# A minibinder against a Bacillaceae CYTH domain protein

The binder covers a surface of strands, loops and helices on a CYTH domain-containing protein from Bacillaceae, where aromatic and aliphatic side chains lie among charged ones.

Target sequence: MKQEVEIEFKNMLTKDEFLRMKQAFHIDDDAFLYQENHYFDTPMFSLKAKGAALRIRVKQNTCTLTLKQTIEEGVLETHEPLTTEEAQSLLTNSATFPLGIKTMLQSLGVVPDTLRYFGTLATHRAQIPYESGLLVLDHSLYLQTEDYEVEYETTDRVGGKAIFERLLTTMNIPIRPTKNKIKRFYAKKYEAEGQR

Starting binder, 77 residues: SEELENYLRQLSVALDDNNVEELREVYEELMEDLGDDDGEDKGFIEAARMLAEEYLETGDEKTKDELIFLAMLYMFQ

The predicted pose of the binder on its target:
């Protein structure tokens, strides 16, 4: 079980902006690694109500369970490595969460047995060092729709924000607050179908 | 909105419990209170309407899973 505190800034990109940034940083297609994020909460969304999130990330045959908790310093991320079999068992609701994560869930007042797998976000992600942080390009694929995003991960909230906003300005990219990728896709899909 | 979040929580619980009577009551209240919403949540409310009506009519488990997933989509923001 490993813990870290993360501060991140996100911005939506058009396809053209994504390609310009990819080219500017000399990022080849093979630098993008596929990953899936499988999200869990209670039917009442108790984790969300407490500023927390629970996911399993599958990347290059590695499975990691992560509990995110909002704290004063940023987002506390608690990681637990899983075997593929453990991950599958959790996704099918046929196993219990690891003791460390289960203990933290209980301390949040969440009964672990009430957790349900909700959905998956798949993305192709490239990461590079940039200034004192980590620049992340995400090309997300969900239900045959594409979405593009840039993130900046840092340990310095004020300095990191300035660095990120300066990058966007230098590349002539407007600030676009990020919304949940899955949320936007589903709303657009059902909005179009309702019109038929 | 906080109202839509509360309705989506109630829908999610009713679906998890397989409580069709509660699902119908929550759905009807949601539509009465928010069905004519013309704001930022319009797309989610229409999606919820379509999925809830389909599930109440057919009982299809895929539709149930999609409605639960829609609720989660809204909550992730």
């Amino acid at each position: 079980m490993k813990q870290e505190v993360e501060i991140e800034f996100k911005n939506m990109l058009t396809k053209d902006e994504f390609l310009r940034m990819k080219q500017a940083f000399h990022i080849d297609d093979d630098a993008f690694l596929y990953q899936e994020n499988h999200y869990f909460d209670t039917p009442m969304f108790s984790l969300k109500a407490k500023g927390a999130a629970l996911r399993i990330r599958v990347k290059q045959n590695t499975c990691t369970l992560t509990l995110k908790q909002t704290i004063e310093e940023g987002v506390l991320e608690t990681h637990e490595p899983l075997t593929t079999e453990e991950a599958q068992s959790l996704l099918t609701n046929s196993a219990t969460f690891p003791l460390g994560i289960k203990t933290m869930l209980q301390s949040l007042g969440v009964v672990p047995d009430t957790l349900r797998y909700f959905g998956t976000l798949a993305t192709h992600r490239a990461q590079i060092p940039y200034e004192s942080g980590l620049l992340v390009l995400d090309h997300s694929l969900y239900l045959q729709t594409e979405d593009y995003e840039v993130e900046y991960e840092t340990t310095d909230r004020v300095g990191g924000k300035a660095i990120f906003e300066r990058l966007l300005t230098t590349m002539n990219i407007p600030i676009r607050p990020t919304k949940n990728k899955i949320k936007r896709f589903y709303a657009k899909k059902y909005e179009a179908e309702g019109q038929r | 909105s906080e109202e839509l979040e509360n309705y989506l929580r109630q829908l999610s619980v009713a679906l998890d419990d397989n409580n069709v009577e509660e699902l119908r009551e929550v759905y009807e209240e949601l539509m009465e209170d928010l069905g004519d919403d013309d704001g930022e949540d319009k797309g989610f409310i229409e999606a919820a309407r379509m999925l809830a009506e389909e599930y109440l009519e057919t009982g299809d488990e895929k539709t149930k899973d999609e409605l639960i997933f829609l609720a989660m989509l809204y909550m992730f923001q």

All structures and binding outcomes here are computed, not measured. Each step modifies the best design so far and is compared with it.

## Helices 3 and 4 of the binder

Step 1 pairs G43K with Y74A and ranks far lower. Beforehand, binder Gly43 only grazes target Glu191, and binder Tyr74 rests against target Lys183. The variant cannot be placed reliably, so contacts cannot show whether the added charge or the missing ring is responsible.

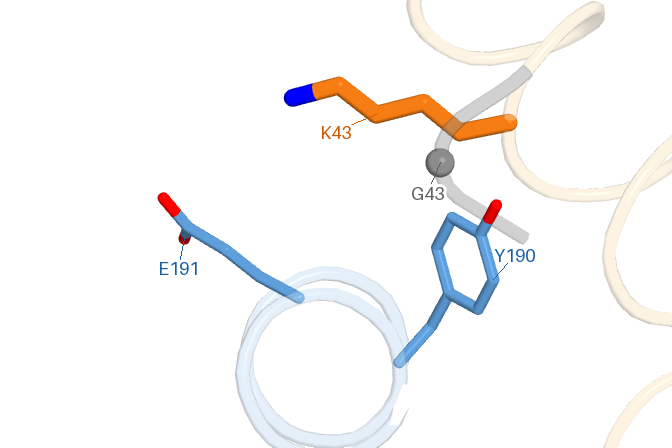
G43K near target Tyr190 and Glu191, with the old side chain gray, the new one orange and target residues blue. In every panel, a dashed line is a polar contact in that particular model; only those that persist from model to model count as bonds in the text.

Step 2, G43Y with F76Y, is predicted to improve binding greatly. Binder Tyr43 reaches target Ala187 and Glu191. Binder Phe76 lies against target Tyr39, whereas Tyr76 meets target Lys48 and Ala53 and hydrogen-bonds to Asp41. A hydroxyl-bearing ring plausibly suits this partly polar site, though either substitution could supply the gain. Both carry forward.

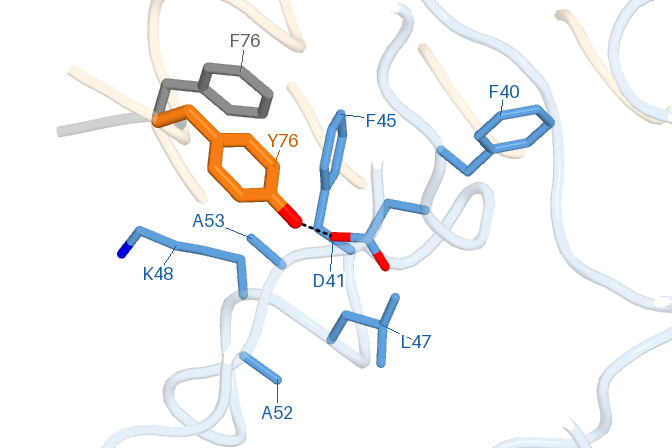
F76Y among target Asp41, Lys48, Ala52 and Ala53.

With E66D and L70F, step 3 ranks higher. The shorter acid at binder position 66 trades a salt bridge with target Lys189 for contact with Leu143, while binder position 70 shifts from target Tyr186 to Ile182. Binder Phe69 and Leu73 gain target Thr120 and Leu143, respectively, suggesting that helix 4 settles differently. Both substitutions are kept.

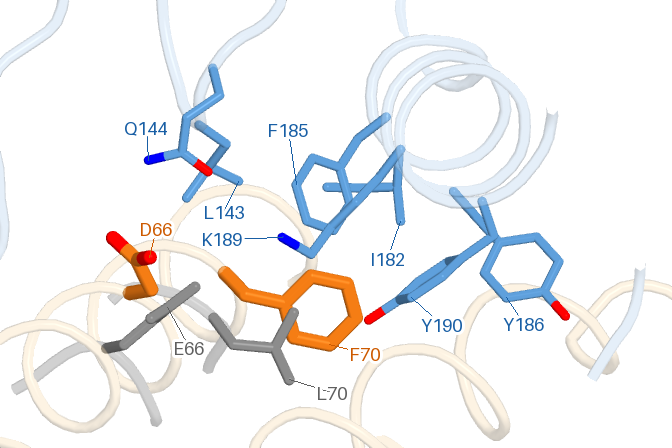
E66D and L70F with target Leu143, Ile182, Tyr186 and Lys189.

## The target's Pro43 to Phe45 loop and Ile182 helix

Step 4 combines R9Y and F70H, and predicted binding is severely impaired. Before the change, binder Arg9 lies along target Met44 and hydrogen-bonds to its backbone, while binder Phe70 touches target Ile182. No dependable arrangement emerges for the variant. Losing that hydrogen bond or placing polar histidine beside a hydrophobic patch could each be costly.

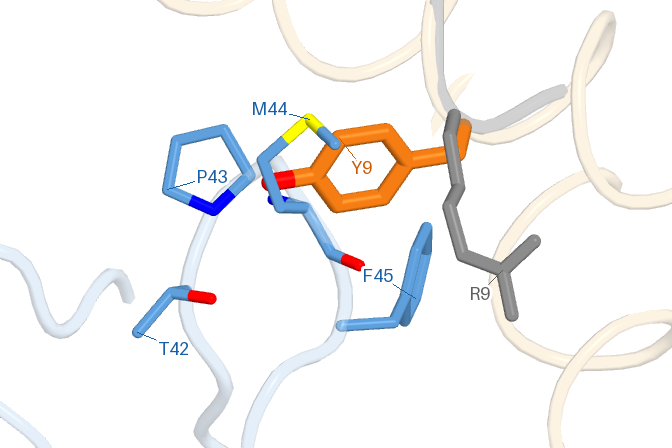
R9Y, overlaid on the earlier design's pose, beside target Pro43, Met44 and Phe45.

M72F alone, in step 5, ranks higher and is retained. Binder Phe72 meets the same target residues as the methionine: Tyr39, Phe45 and Phe118. A rigid ring probably fits this aromatic cluster better than a flexible chain. Nearby, binder Phe69 gains target Phe118, while binder Ala71 loses target Phe45.

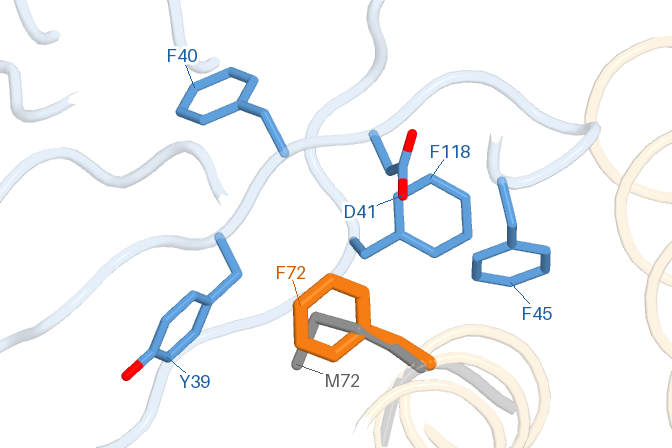
M72F among target Tyr39, Phe45 and Phe118.

Step 6 introduces F44V and E46L, leaving the ranking about the same. Binder Val44 keeps target Ile182 and adds Lys183, while binder position 46 moves from target Tyr186 to Tyr190. Even new salt bridges from binder Glu40 and Asp41 to target Lys183 bring no net benefit, and neither substitution is kept.

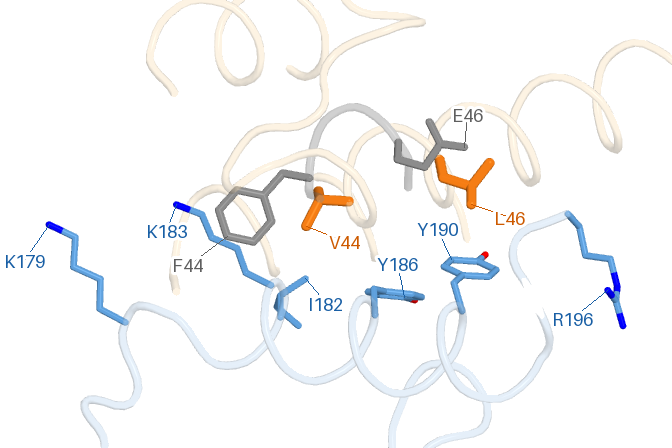
F44V and E46L near target Ile182, Lys183, Tyr186 and Tyr190.

## The two ends of binder helix 4

In step 7, Y76E is predicted to impair binding sharply. Binder Tyr76 nestles against target Asp41, Lys48 and Ala53, hydrogen-bonding to Asp41 and the backbone of Lys48 and Ala52. Glutamate merely brushes target Lys48. It likely both underfills the site and is repelled by target Asp41, so the tyrosine stays.

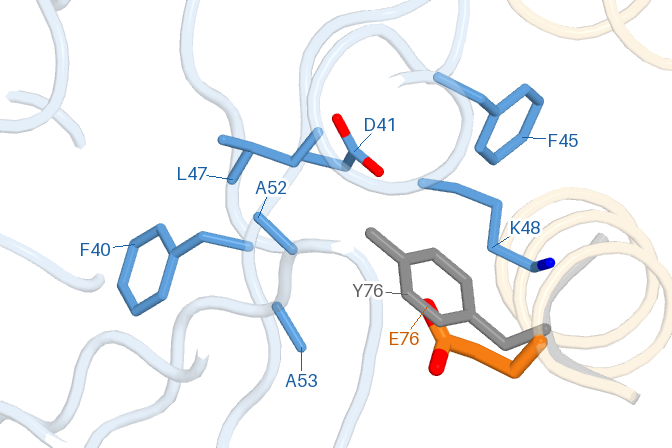
Y76E beside target Asp41, Lys48, Ala52 and Ala53.

Step 8, K62R, makes no appreciable difference to the ranking and is set aside. Either side chain at binder position 62 only skims target Gln144, so swapping one positive residue for another probably changes little.

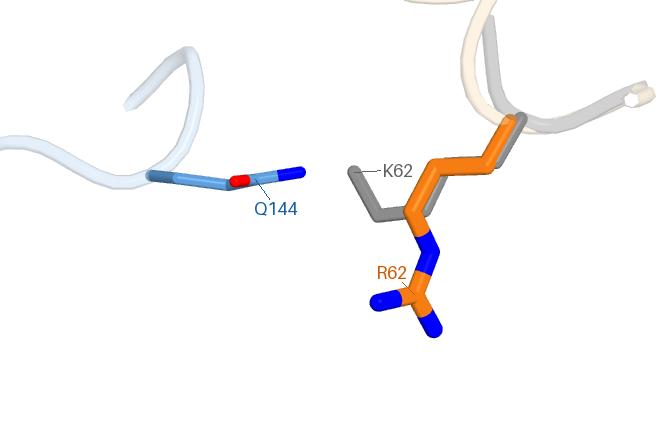
K62R near target Gln144.

## Around target Phe118 and Ile182

D16F and F70L together, in step 9, are predicted to improve binding. Binder Phe16 gives up the aspartate's salt bridge with target Arg116 but still contacts that residue and Pro43, and adds target Phe118. Binder position 70, leucine again, exchanges target Ile182 for Leu143 and Phe185. Broader nonpolar coverage may outweigh the lost charge pair, although the two effects cannot be separated. Both carry forward.

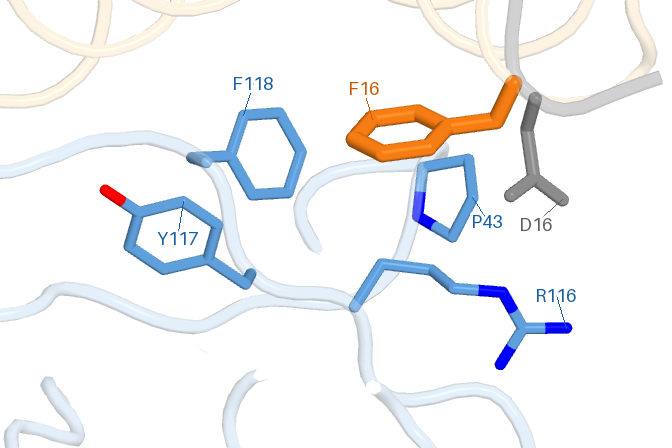
D16F with target Pro43, Arg116 and Phe118.

Step 10 makes F44L and ranks about level with the best design so far. Leucine touches target Ile182 as phenylalanine does, suggesting that this contact needs no ring. Binder Leu51 loses target Phe185, and the design keeps Phe44.

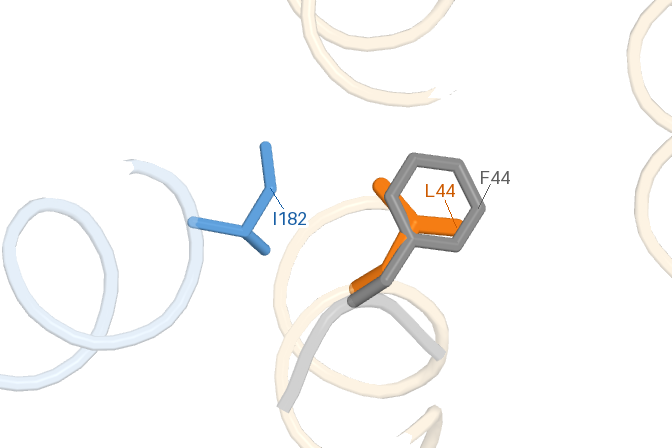
F44L beside target Ile182.

Step 11, A71L with F72W, leaves predicted binding essentially unchanged. Binder position 71 hardly reaches target Phe45 with either side chain, and binder Trp72 retains target Tyr39, Phe45 and Phe118. The extra bulk finds no new partners, and neither substitution is adopted.

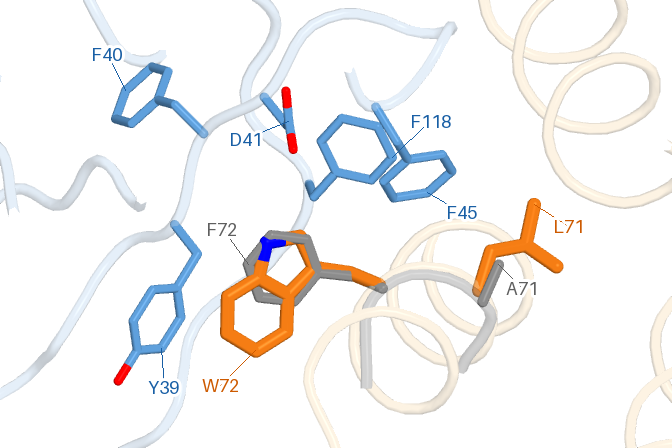
F72W and A71L near target Tyr39, Phe45 and Phe118.

With F69L and A71K, step 12 ranks much lower. In the best design so far, binder Phe69 spans target Tyr39, Phe118, Gly119, Thr120 and Leu143, while binder Ala71 sits at the fringe of target Phe45. The variant has no trustworthy placement. Removing the broadly engaged ring is a plausible cause, but so is adding a charge beside an aromatic patch.

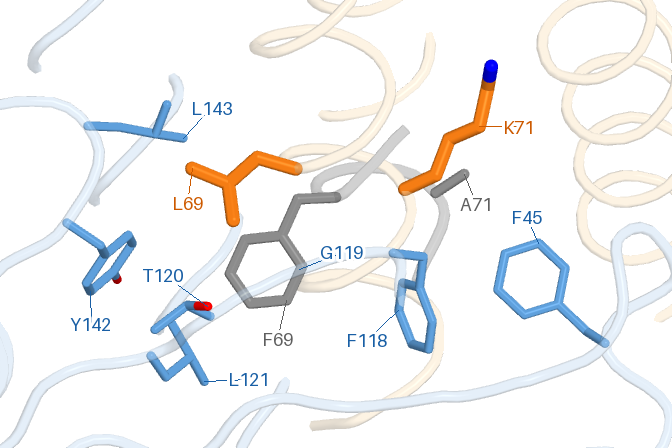
F69L and A71K with target Phe45, Phe118, Thr120 and Leu143.

## Binder helix 3 and neighbouring contacts

Y43L, in step 13, ranks about the same and is not kept. Like the tyrosine, binder Leu43 lies against target Lys183 and Tyr186, so an aliphatic side chain seems sufficient. A new hydrogen bond from binder Asp66 to target Gln144 gives no evident advantage.

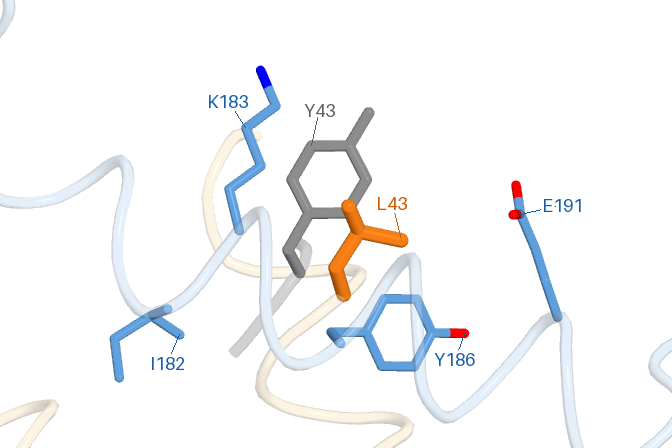
Y43L near target Lys183 and Tyr186.

Step 14 joins M50L to F72W, with little effect on predicted binding. Binder Met50 touches target Tyr190 and Gln195, whereas leucine finds no consistent partner, hinting that those contacts are dispensable. Binder Trp72 again occupies the same aromatic cluster as phenylalanine. Both substitutions are dropped.

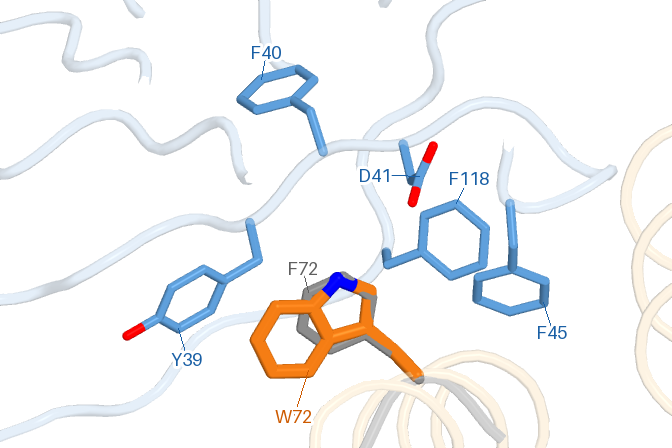
F72W among target Tyr39, Phe45 and Phe118.

In step 15, A47Y and K62Y leave the ranking roughly where it is. Binder position 47 moves from target Phe185 to Tyr186 and Tyr190, while binder Tyr62 makes no lasting target contact. Binder Glu40 switches its salt bridge from target Lys179 to Lys183. Contacts appear redistributed rather than improved, and neither substitution carries forward.

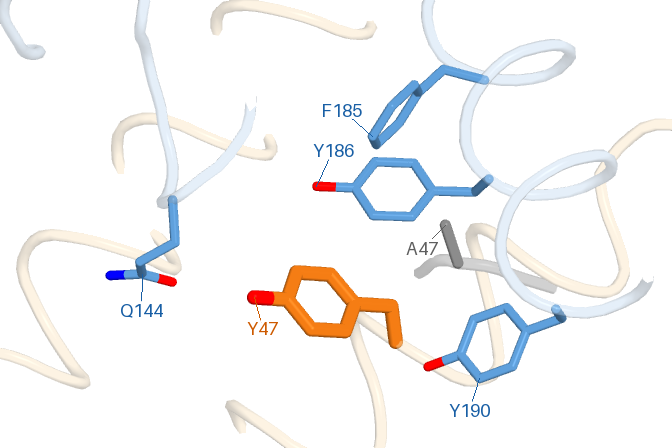
A47Y beside target Phe185, Tyr186 and Tyr190.

## The whole interface

The best design overall comes from step 9. It carries D16F, G43Y, E66D, M72F and F76Y, has a confidently predicted interface and ranks far higher than the start.

Final sequence: SEELENYLRQLSVALFDNNVEELREVYEELMEDLGDDDGEDKYFIEAARMLAEEYLETGDEKTKDDLIFLAFLYMYQ

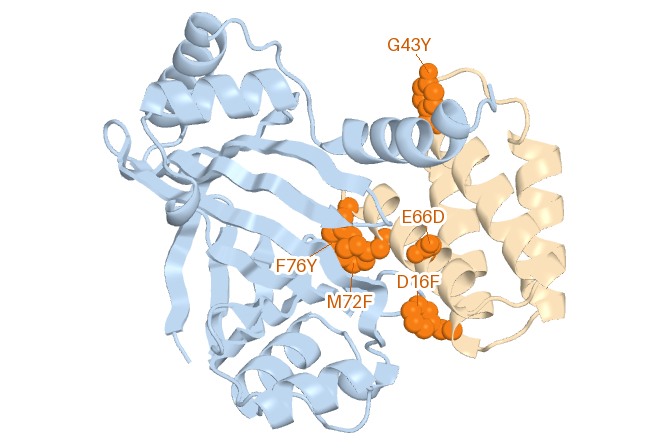
The final complex, with the target pale blue, the binder pale orange and side chains that differ from the start as orange spheres.

The predictions favor an interface carried by aromatic residues on binder helix 4. The clearest cases are Tyr76, hydrogen-bonding beside target Asp41, and Phe72, against target Tyr39, Phe45 and Phe118, where tryptophan shows no advantage. Paired substitutions give less direct support to binder Phe16 and Asp66, and to preserving Arg9, Phe69, Tyr74 and a hydrophobic residue at position 70. On binder helix 3, positions 43 and 44 accept either their aromatic residue or leucine, while position 62 on helix 4 offers little.

Above all, the predictions disfavor glutamate at binder position 76. They also argue against G43K with Y74A, R9Y with F70H, and F69L with A71K, each of which replaces a contacting phenylalanine or tyrosine and introduces a charged or polar side chain.